Target, a RES domain-containing protein from Cyanobacteriota: MGTAFSNPRLLRFSDHGAPYRGHWVIYAASQADGYAACHEVCEHGHSLQVVEQRQLPNALEARRFSTHLILHGWTPDEVHSDQGYSLLGA
Starting binder, an antibody Fv with a heavy chain (HC) and a light chain (LC), each numbered sequentially: VH: EVQLVESGGGLVQPGGSLRLSCAASGFTISDYPIHWVRQAPGKGLEWVARITLELGNTRYADSVKGRFTISADTSKNTAYLQMNSLRAEDTAVYYCAKADSEYSEEITVVWGQGTLVTVSS VL: DIQMTQSPSSLSASVGDRVTITCRASQDNPLSFLNFWAWYQQKPGKAPKLLIYWEKDLQSGVPSRFSGSGSGTDFTLTISSLQPEDFATYYCQQYGSNRWTFGQGTKVEIK

Folding the sequences together gives this model.
Amino acid sequence: MGTAFSNPRLLRFSDHGAPYRGHWVIYAASQADGYAACHEVCEHGHSLQVVEQRQLPNALEARRFSTHLILHGWTPDEVHSDQGYSLLGA
Amino acid sequence: EVQLVESGGGLVQPGGSLRLSCAASGFTISDYPIHWVRQAPGKGLEWVARITLELGNTRYADSVKGRFTISADTSKNTAYLQMNSLRAEDTAVYYCAKADSEYSEEITVVWGQGTLVTVSS
Amino acid sequence: DIQMTQSPSSLSASVGDRVTITCRASQDNPLSFLNFWAWYQQKPGKAPKLLIYWEKDLQSGVPSRFSGSGSGTDFTLTISSLQPEDFATYYCQQYGSNRWTFGQGTKVEIK
Repeated sequence: MGTAFSNPRLLRFSDHGAPYRGHWVIYAASQADGYAACHEVCEHGHSLQVVEQRQLPNALEARRFSTHLILHGWTPDEVHSDQGYSLLGA
Repeated sequence: EVQLVESGGGLVQPGGSLRLSCAASGFTISDYPIHWVRQAPGKGLEWVARITLELGNTRYADSVKGRFTISADTSKNTAYLQMNSLRAEDTAVYYCAKADSEYSEEITVVWGQGTLVTVSS
Repeated sequence: DIQMTQSPSSLSASVGDRVTITCRASQDNPLSFLNFWAWYQQKPGKAPKLLIYWEKDLQSGVPSRFSGSGSGTDFTLTISSLQPEDFATYYCQQYGSNRWTFGQGTKVEIK
């Protein structure tokens, strides 16, 4: 669980209609683990909690997951590099 | 086999109300956003509303906000569009639609056949 | 909010012609316009049919004479050699925001 948080963030997705549901964040690939996508929620009075995590072995799978998030109502609201843009199909 | 079937259209007077249904089969509506899109006779497509049960939210076009309410009943696998304070310009064929990639390279969009709403005195 | 304007609103063409339809979007959020474009074909009495998504990717079963391209807020559908079954109305769509936005449509008619 902790390895996903140590890598640079590439993309963040939010639900503007329900901000309390947190964010999906895609982190940069490591050589060993590929990309990680984490659903992160900040509970009242507590630190960030990862409520769901997915391992995405390559950029194609990360882009597919980004597409899934968009079609399911998540909106990209942070892009942190050219790598992040490429996961949105750029 | 993924399918959407709209129902509940008909003739209604201005100021009236109508509820449309979008019955889903072949998938669970709580797992996917459901959209309503309308098309006035001889006119183009206009997005109306979305419900995203997994996020617990709804979105509306400005033209219908405050008058229309989208909802769903997961036990019936059905989405609804409650239309109040209807106007002549709401006359249209109403479609429900589902878009998804299913974690593939290809996007799919499933449309119902549509249900006609006519708002006329 | 985002507004989508298609050009032309209608055109007449012969079988074999090259047809180009252009769509232009207003911008509220540049991130919402990145590659999140689709094109639909609609025939009378039928639901729309998805042709192109991600700006230029063809849906399965769509002939290669259809192609999409774009830059910034301007997007183009091209039919390289018009066939009898291509006479229909075409809509552009943006889907990368919290809502879907459609162009007003372009009717392609037999000359």

All structures here were computed, and the effect of each mutation was inferred from how a structure prediction model rated the interface; nothing was measured.

### Round 1: HC E to W at position 54

The HC mutation E to W at position 54 was likely a setback for binding, by prediction. E54 sits in CDR-H2, where its side chain hydrogen-bonded to H72 of the target. With W54, the model gave no confident placement for the side chain, so no replacement contact could be named. A plausible reason is that tryptophan is bulky and cannot carry the negative charge that glutamate offered to a histidine. The starting design remained the running best, with E54 in place.

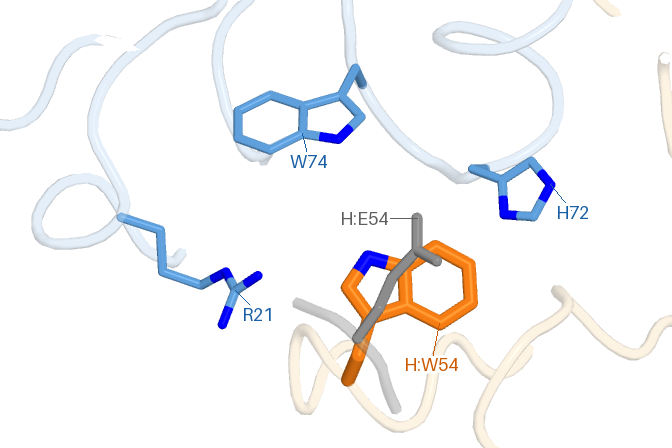
HC E to W at position 54, with the old side chain in gray, the new one in orange and target residues R21, H72 and W74 in blue. In every panel, a dashed line is a polar contact in that particular model; a bond that most other predictions lack is treated as absent in the text.

### Round 2: HC T to N at position 52

This round examined the HC mutation T to N at position 52, and predicted binding to the target was greatly enhanced by it. T52, also in CDR-H2, had only grazed H72. The N52 side chain formed a hydrogen bond to the backbone of H72. Elsewhere, LC F36 gained packing against T67, while HC N57 lost its hydrogen bond to D15 and LC W54 lost its packing on L88. The gain probably reflects asparagine's polar amide, which is well suited to bonding with exposed backbone, and it outweighed the losses. N52 was carried forward in the new running best.

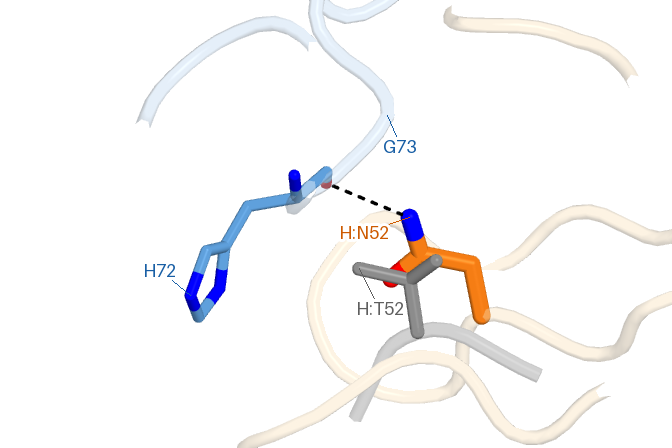
HC T to N at position 52, shown with target residues H72 and G73.

### Round 3: HC S to I at position 101

For the HC mutation S to I at position 101, the predicted change in binding was an increase, plain in size. S101 lies in CDR-H3 and had made only slight contact with H68 and L71. I101 packed against R64, T67, H68 and L71, all on one helical stretch of the target. LC W54 also gained packing on L60. In exchange, HC Y103 lost its hydrogen bond to R54 and its packing on F65, and HC I107 lost its contact with L71. The larger, greasy side chain likely paid for these losses by covering more of the helix. I101 joined N52 in the running best.

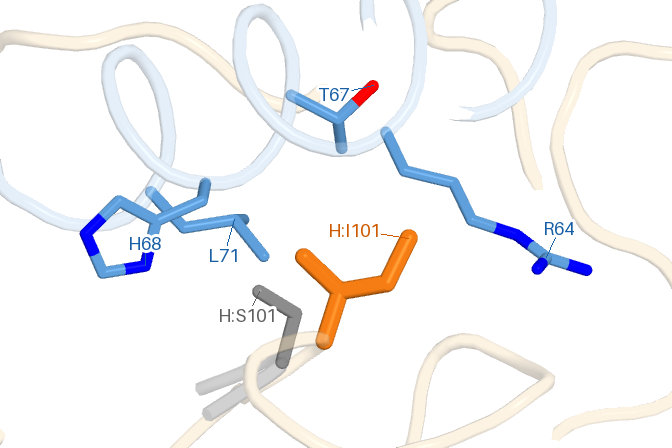
HC S to I at position 101, shown with target residues R64, T67, H68 and L71.

### Round 4: HC L to I at position 55

Scoring the HC mutation L to I at position 55 suggested poorer binding to the target. L55 is in CDR-H2, where its side chain packed on R21, G73 and W74 and its backbone hydrogen-bonded to R21. I55 kept the backbone bond and the packing on G73 and W74, but exchanged the packing on R21 for packing on D15. The two residues are equally hydrophobic and differ only in where the side chain branches, so the shape of the fit may have mattered here. The contacts alone do not account for the full setback. L55 was retained.

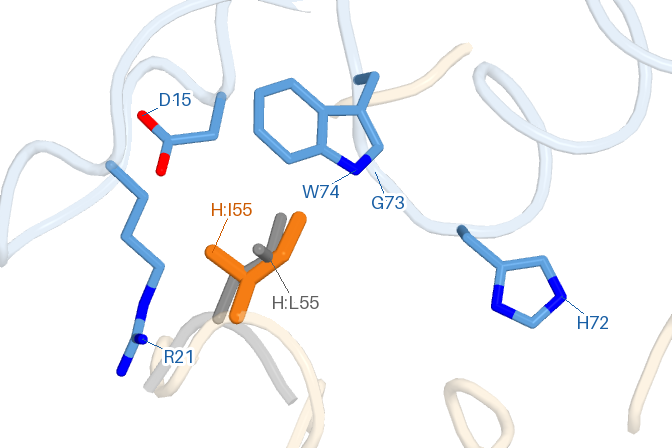
HC L to I at position 55, shown with target residues D15, R21, H72, G73 and W74.

### Round 5: LC Y to R at position 95

The sequence containing the LC mutation Y to R at position 95 was predicted to bind the target much more loosely. Y95, in CDR-L3, packed on L71; R95 made only slight contact with it. HC A99 also lost its packing on L71, HC I107 its packing on T67, and LC L31 its packing on V79. Some new contacts appeared, including a salt bridge between HC E105 and target R63, but they did not compensate. Arginine's charge is a poor match for a leucine surface, which is the likeliest reason for the drop. Y95 stayed.

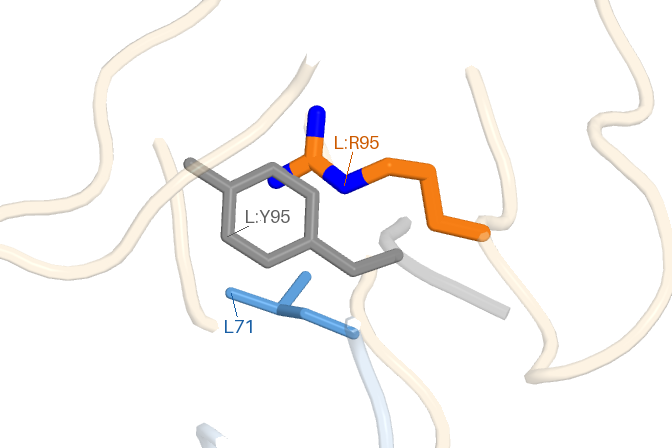
LC Y to R at position 95, shown with target residue L71.

### Round 6: HC D to E at position 31

When it came to the HC mutation D to E at position 31, predicted binding to the target stayed about where it was. D31 is in CDR-H1, and its backbone, not its side chain, hydrogen-bonded to H72. E31 kept that bond. LC F33 gained packing on Y85, with no clear benefit. Since the contact came from the backbone and the charge was unchanged, one extra carbon in the side chain probably had little to act on. The mutation was not carried forward.

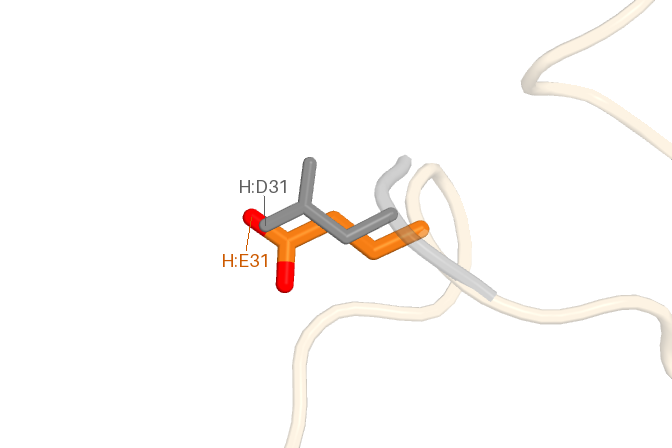
HC D to E at position 31, with no target residue close enough to be drawn.

### Round 7: HC E to V at position 105 and LC N to S at position 35

Together, the HC mutation E to V at position 105 and the LC mutation N to S at position 35 were likely a wash for predicted binding. In CDR-H3, residue 105 hydrogen-bonded to R64 through its backbone both before and after. In CDR-L1, the N35 side chain had hydrogen-bonded to the backbone of G89 and packed on that residue; S35 only skimmed I70 and L88. LC E55 gained a salt bridge with R63, which may have offset the lost bond. With both mutations made at once, their separate effects cannot be known. Neither was kept.

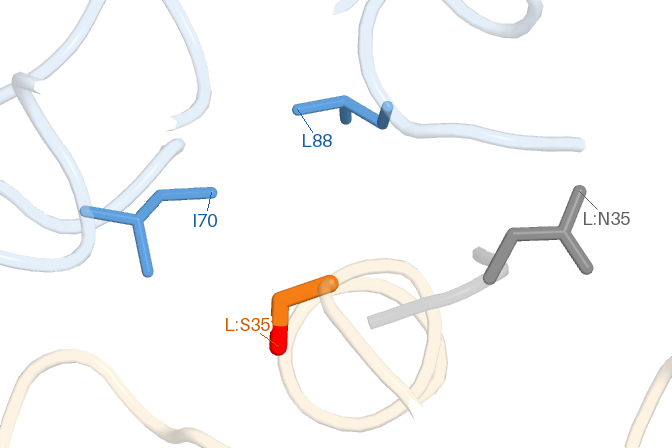
LC N to S at position 35, with the old binder laid onto the new pose and target residues I70 and L88 shown.

### Round 8: HC D to T at position 31 and LC L to W at position 31

This round examined the HC mutation D to T at position 31 with the LC mutation L to W at position 31, and predicted binding was diminished by the pair. In HC, T31 preserved the backbone hydrogen bond to H72. In LC CDR-L1, W31 kept the packing of L31 on P76, D77 and V79, and its side chain added a hydrogen bond to the backbone of P76. The only listed loss was the packing of LC S97 on G73. These contacts do not explain the setback, and the round cannot say which mutation caused it. Both were dropped.

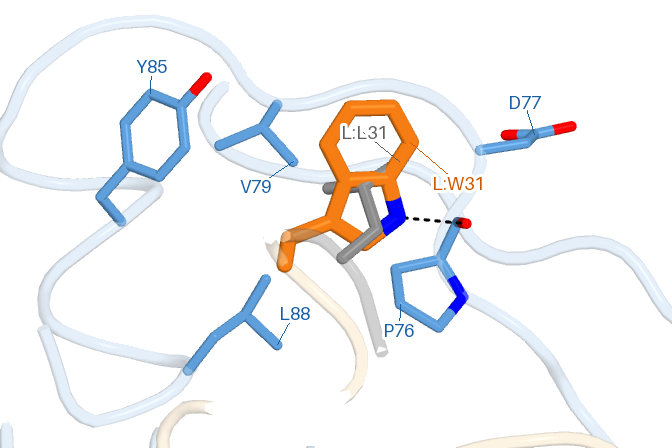
LC L to W at position 31, shown with target residues P76, D77, V79, Y85 and L88.

### Round 9: HC S to N at position 104 and LC S to P at position 97

For the HC mutation S to N at position 104 paired with the LC mutation S to P at position 97, the predicted change in binding was an increase, again plain in size. S104, in CDR-H3, had no steady contact; the backbone of N104 hydrogen-bonded to E61. S97, in CDR-L3, had packed on G73 and T75 and hydrogen-bonded to T75. P97 gave up that bond but packed on I70 as well as G73 and T75. HC D100 gained hydrogen bonds to H68 and H72, and the backbone of HC I101 gained one to H68, while HC I107 lost its packing on T67. Proline's nonpolar ring may suit I70, but the credit cannot be divided between the two mutations. Both were carried forward in the new running best.

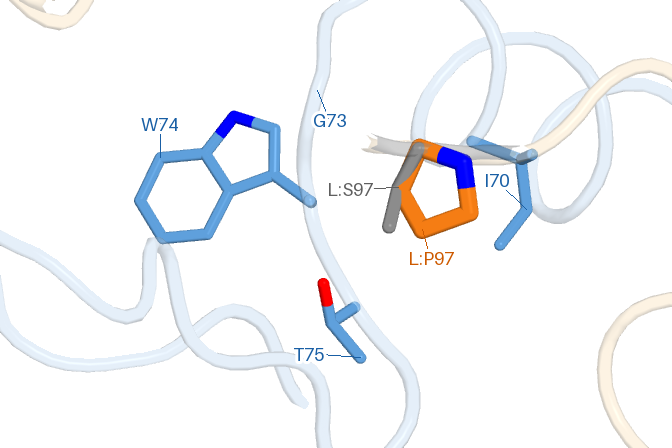
LC S to P at position 97, shown with target residues I70, G73, W74 and T75.

### Round 10: LC L to A at position 34

Scoring the LC mutation L to A at position 34 suggested essentially unchanged binding to the target. L34, in CDR-L1, had made only faint contact with L88 and A90, and the smaller A34 packed on L88. Little was at stake in the original contact, which probably explains why trimming the side chain cost nothing noticeable. L34 was kept.

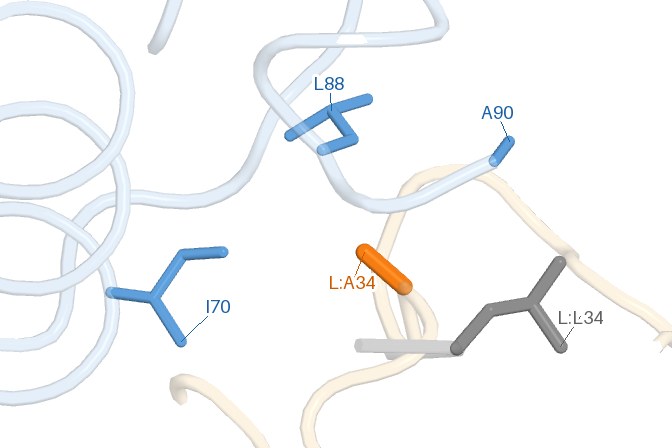
LC L to A at position 34, shown with target residues I70, L88 and A90.

### Round 11: LC N to V at position 35

The sequence containing the LC mutation N to V at position 35 was predicted to bind the target about as tightly as before. In the running best, N35 of CDR-L1 no longer held G89 and only brushed L88; V35 did the same. Exchanging a polar side chain for a nonpolar one likely mattered little because neither was firmly engaged. N35 was kept.

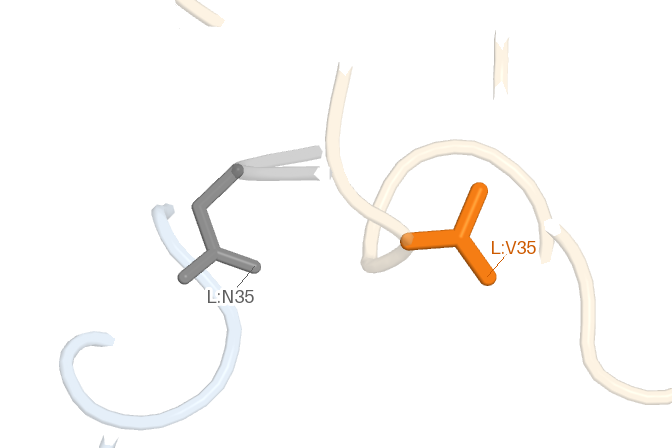
LC N to V at position 35, with the old binder laid onto the new pose and no target residue close enough to be drawn.

### Round 12: LC S to T at position 32

With the LC mutation S to T at position 32, predicted binding to the target again stayed roughly where it was. Neither S32 nor T32, in CDR-L1, had a steady contact with the target. LC L34 gained packing on A90, without visible benefit. Adding one methyl group away from the interface would be expected to do little. S32 was kept.

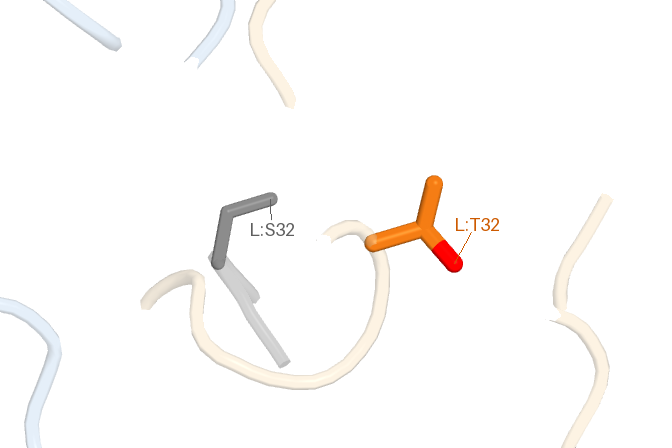
LC S to T at position 32, with the old binder laid onto the new pose and no target residue close enough to be drawn.

### Round 13: LC L to N at position 31

The LC mutation L to N at position 31 was likely a wash in predicted binding. L31 of CDR-L1 had no steady target contact in the running best, and N31 came only marginally close to P76. The side chain of LC N35 regained its hydrogen bond to the backbone of G89, yet the outcome did not move. The swap from greasy to polar probably went unnoticed because this position was hardly engaged. L31 was kept.

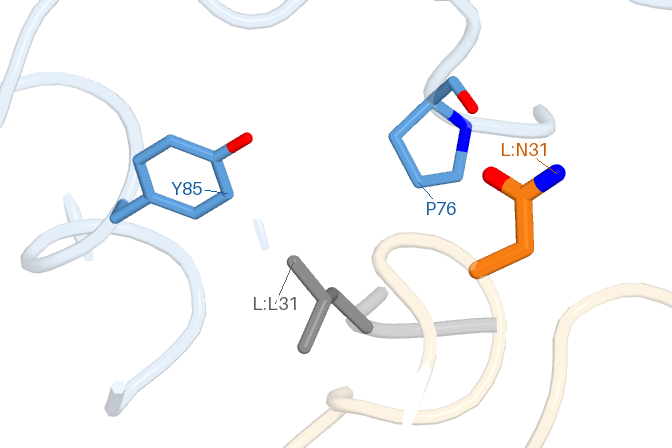
LC L to N at position 31, shown with target residues P76 and Y85.

### Round 14: HC G to P at position 56

This round examined the HC mutation G to P at position 56, and predicted binding to the target was largely unaffected by it. G56, in CDR-H2, had only skimmed R21, and P56 had no steady contact. The backbone hydrogen bond from HC D31 to H72 disappeared as well. That this loss left the result level suggests the bond contributed modestly, or that something unseen balanced it. G56 was kept.

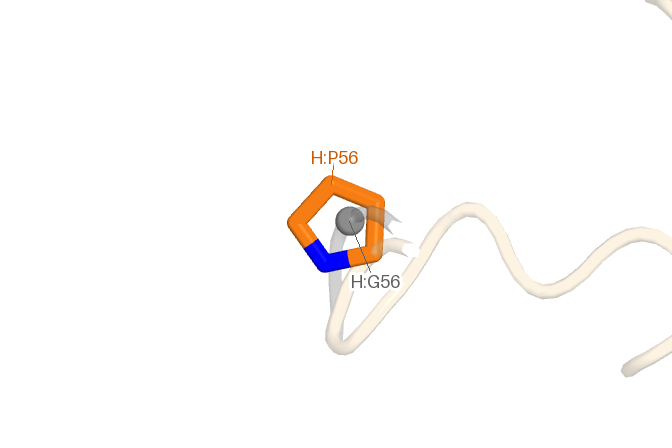
HC G to P at position 56, with no target residue close enough to be drawn.

### Round 15: HC L to V at position 55 and HC I to P at position 107

For the HC mutations L to V at position 55 and I to P at position 107, made together, the predicted change in binding was a large decrease. L55 had packed on D15, G73 and W74 from CDR-H2, and I107 on L71 from CDR-H3. Neither V55 nor P107 could be placed with confidence, so their new contacts are unknown. Both replacements are smaller than the originals, which may have left the hydrophobic surface less well filled. The shares of the two mutations cannot be separated. Both were rejected.

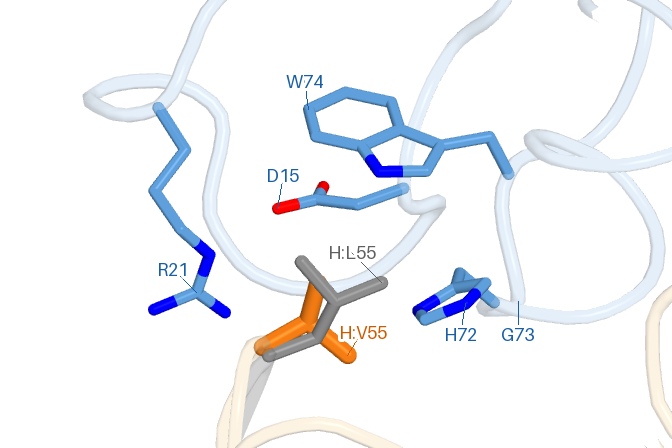
HC L to V at position 55, with the variant laid onto the earlier design's pose and target residues D15, R21, H72, G73 and W74 shown.

### Final design

The overall best was the design from round 9, predicted to bind far better than the start. It carried N52, I101 and N104 in HC and P97 in LC.

Final binder, HC and LC: VH: EVQLVESGGGLVQPGGSLRLSCAASGFTISDYPIHWVRQAPGKGLEWVARINLELGNTRYADSVKGRFTISADTSKNTAYLQMNSLRAEDTAVYYCAKADIEYNEEITVVWGQGTLVTVSS VL: DIQMTQSPSSLSASVGDRVTITCRASQDNPLSFLNFWAWYQQKPGKAPKLLIYWEKDLQSGVPSRFSGSGSGTDFTLTISSLQPEDFATYYCQQYGPNRWTFGQGTKVEIK

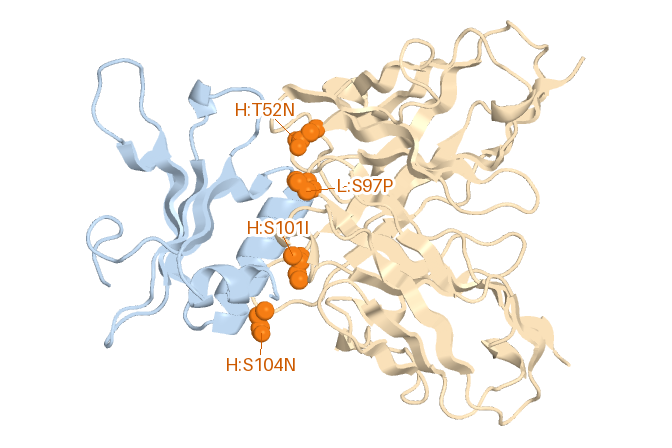
The whole final complex, with the target in pale blue, the binder in pale orange and the side chains that differ from the start as orange spheres.

### What this target favors in a binder

The predictions favored a binder that gripped H72 with polar side chains and covered the neighboring helix with hydrophobic ones. At H72, HC position 52 favored asparagine, which reached the target's backbone, and HC position 54 favored glutamate over tryptophan. HC position 31 contributed through its backbone and tolerated glutamate.

Over R64, T67, H68 and L71, HC position 101 favored isoleucine over serine. LC position 95 needed a side chain that packs on L71: tyrosine did, and charged arginine was strongly disfavored. Beside G73 and W74, HC position 55 favored leucine; isoleucine was worse alone, and valine failed in a pair that leaves its own share uncertain. Proline at HC position 107 carries the same doubt but looks risky.

Asparagine at HC position 104 and proline at LC position 97 helped as a pair, so neither is proven alone. LC positions 31, 32, 34 and 35 tolerated the single changes tried and offered little to gain, though tryptophan at LC position 31 appeared in a losing pair. The mutations to avoid were those that placed charge against L71 or disturbed the leucine at HC position 55.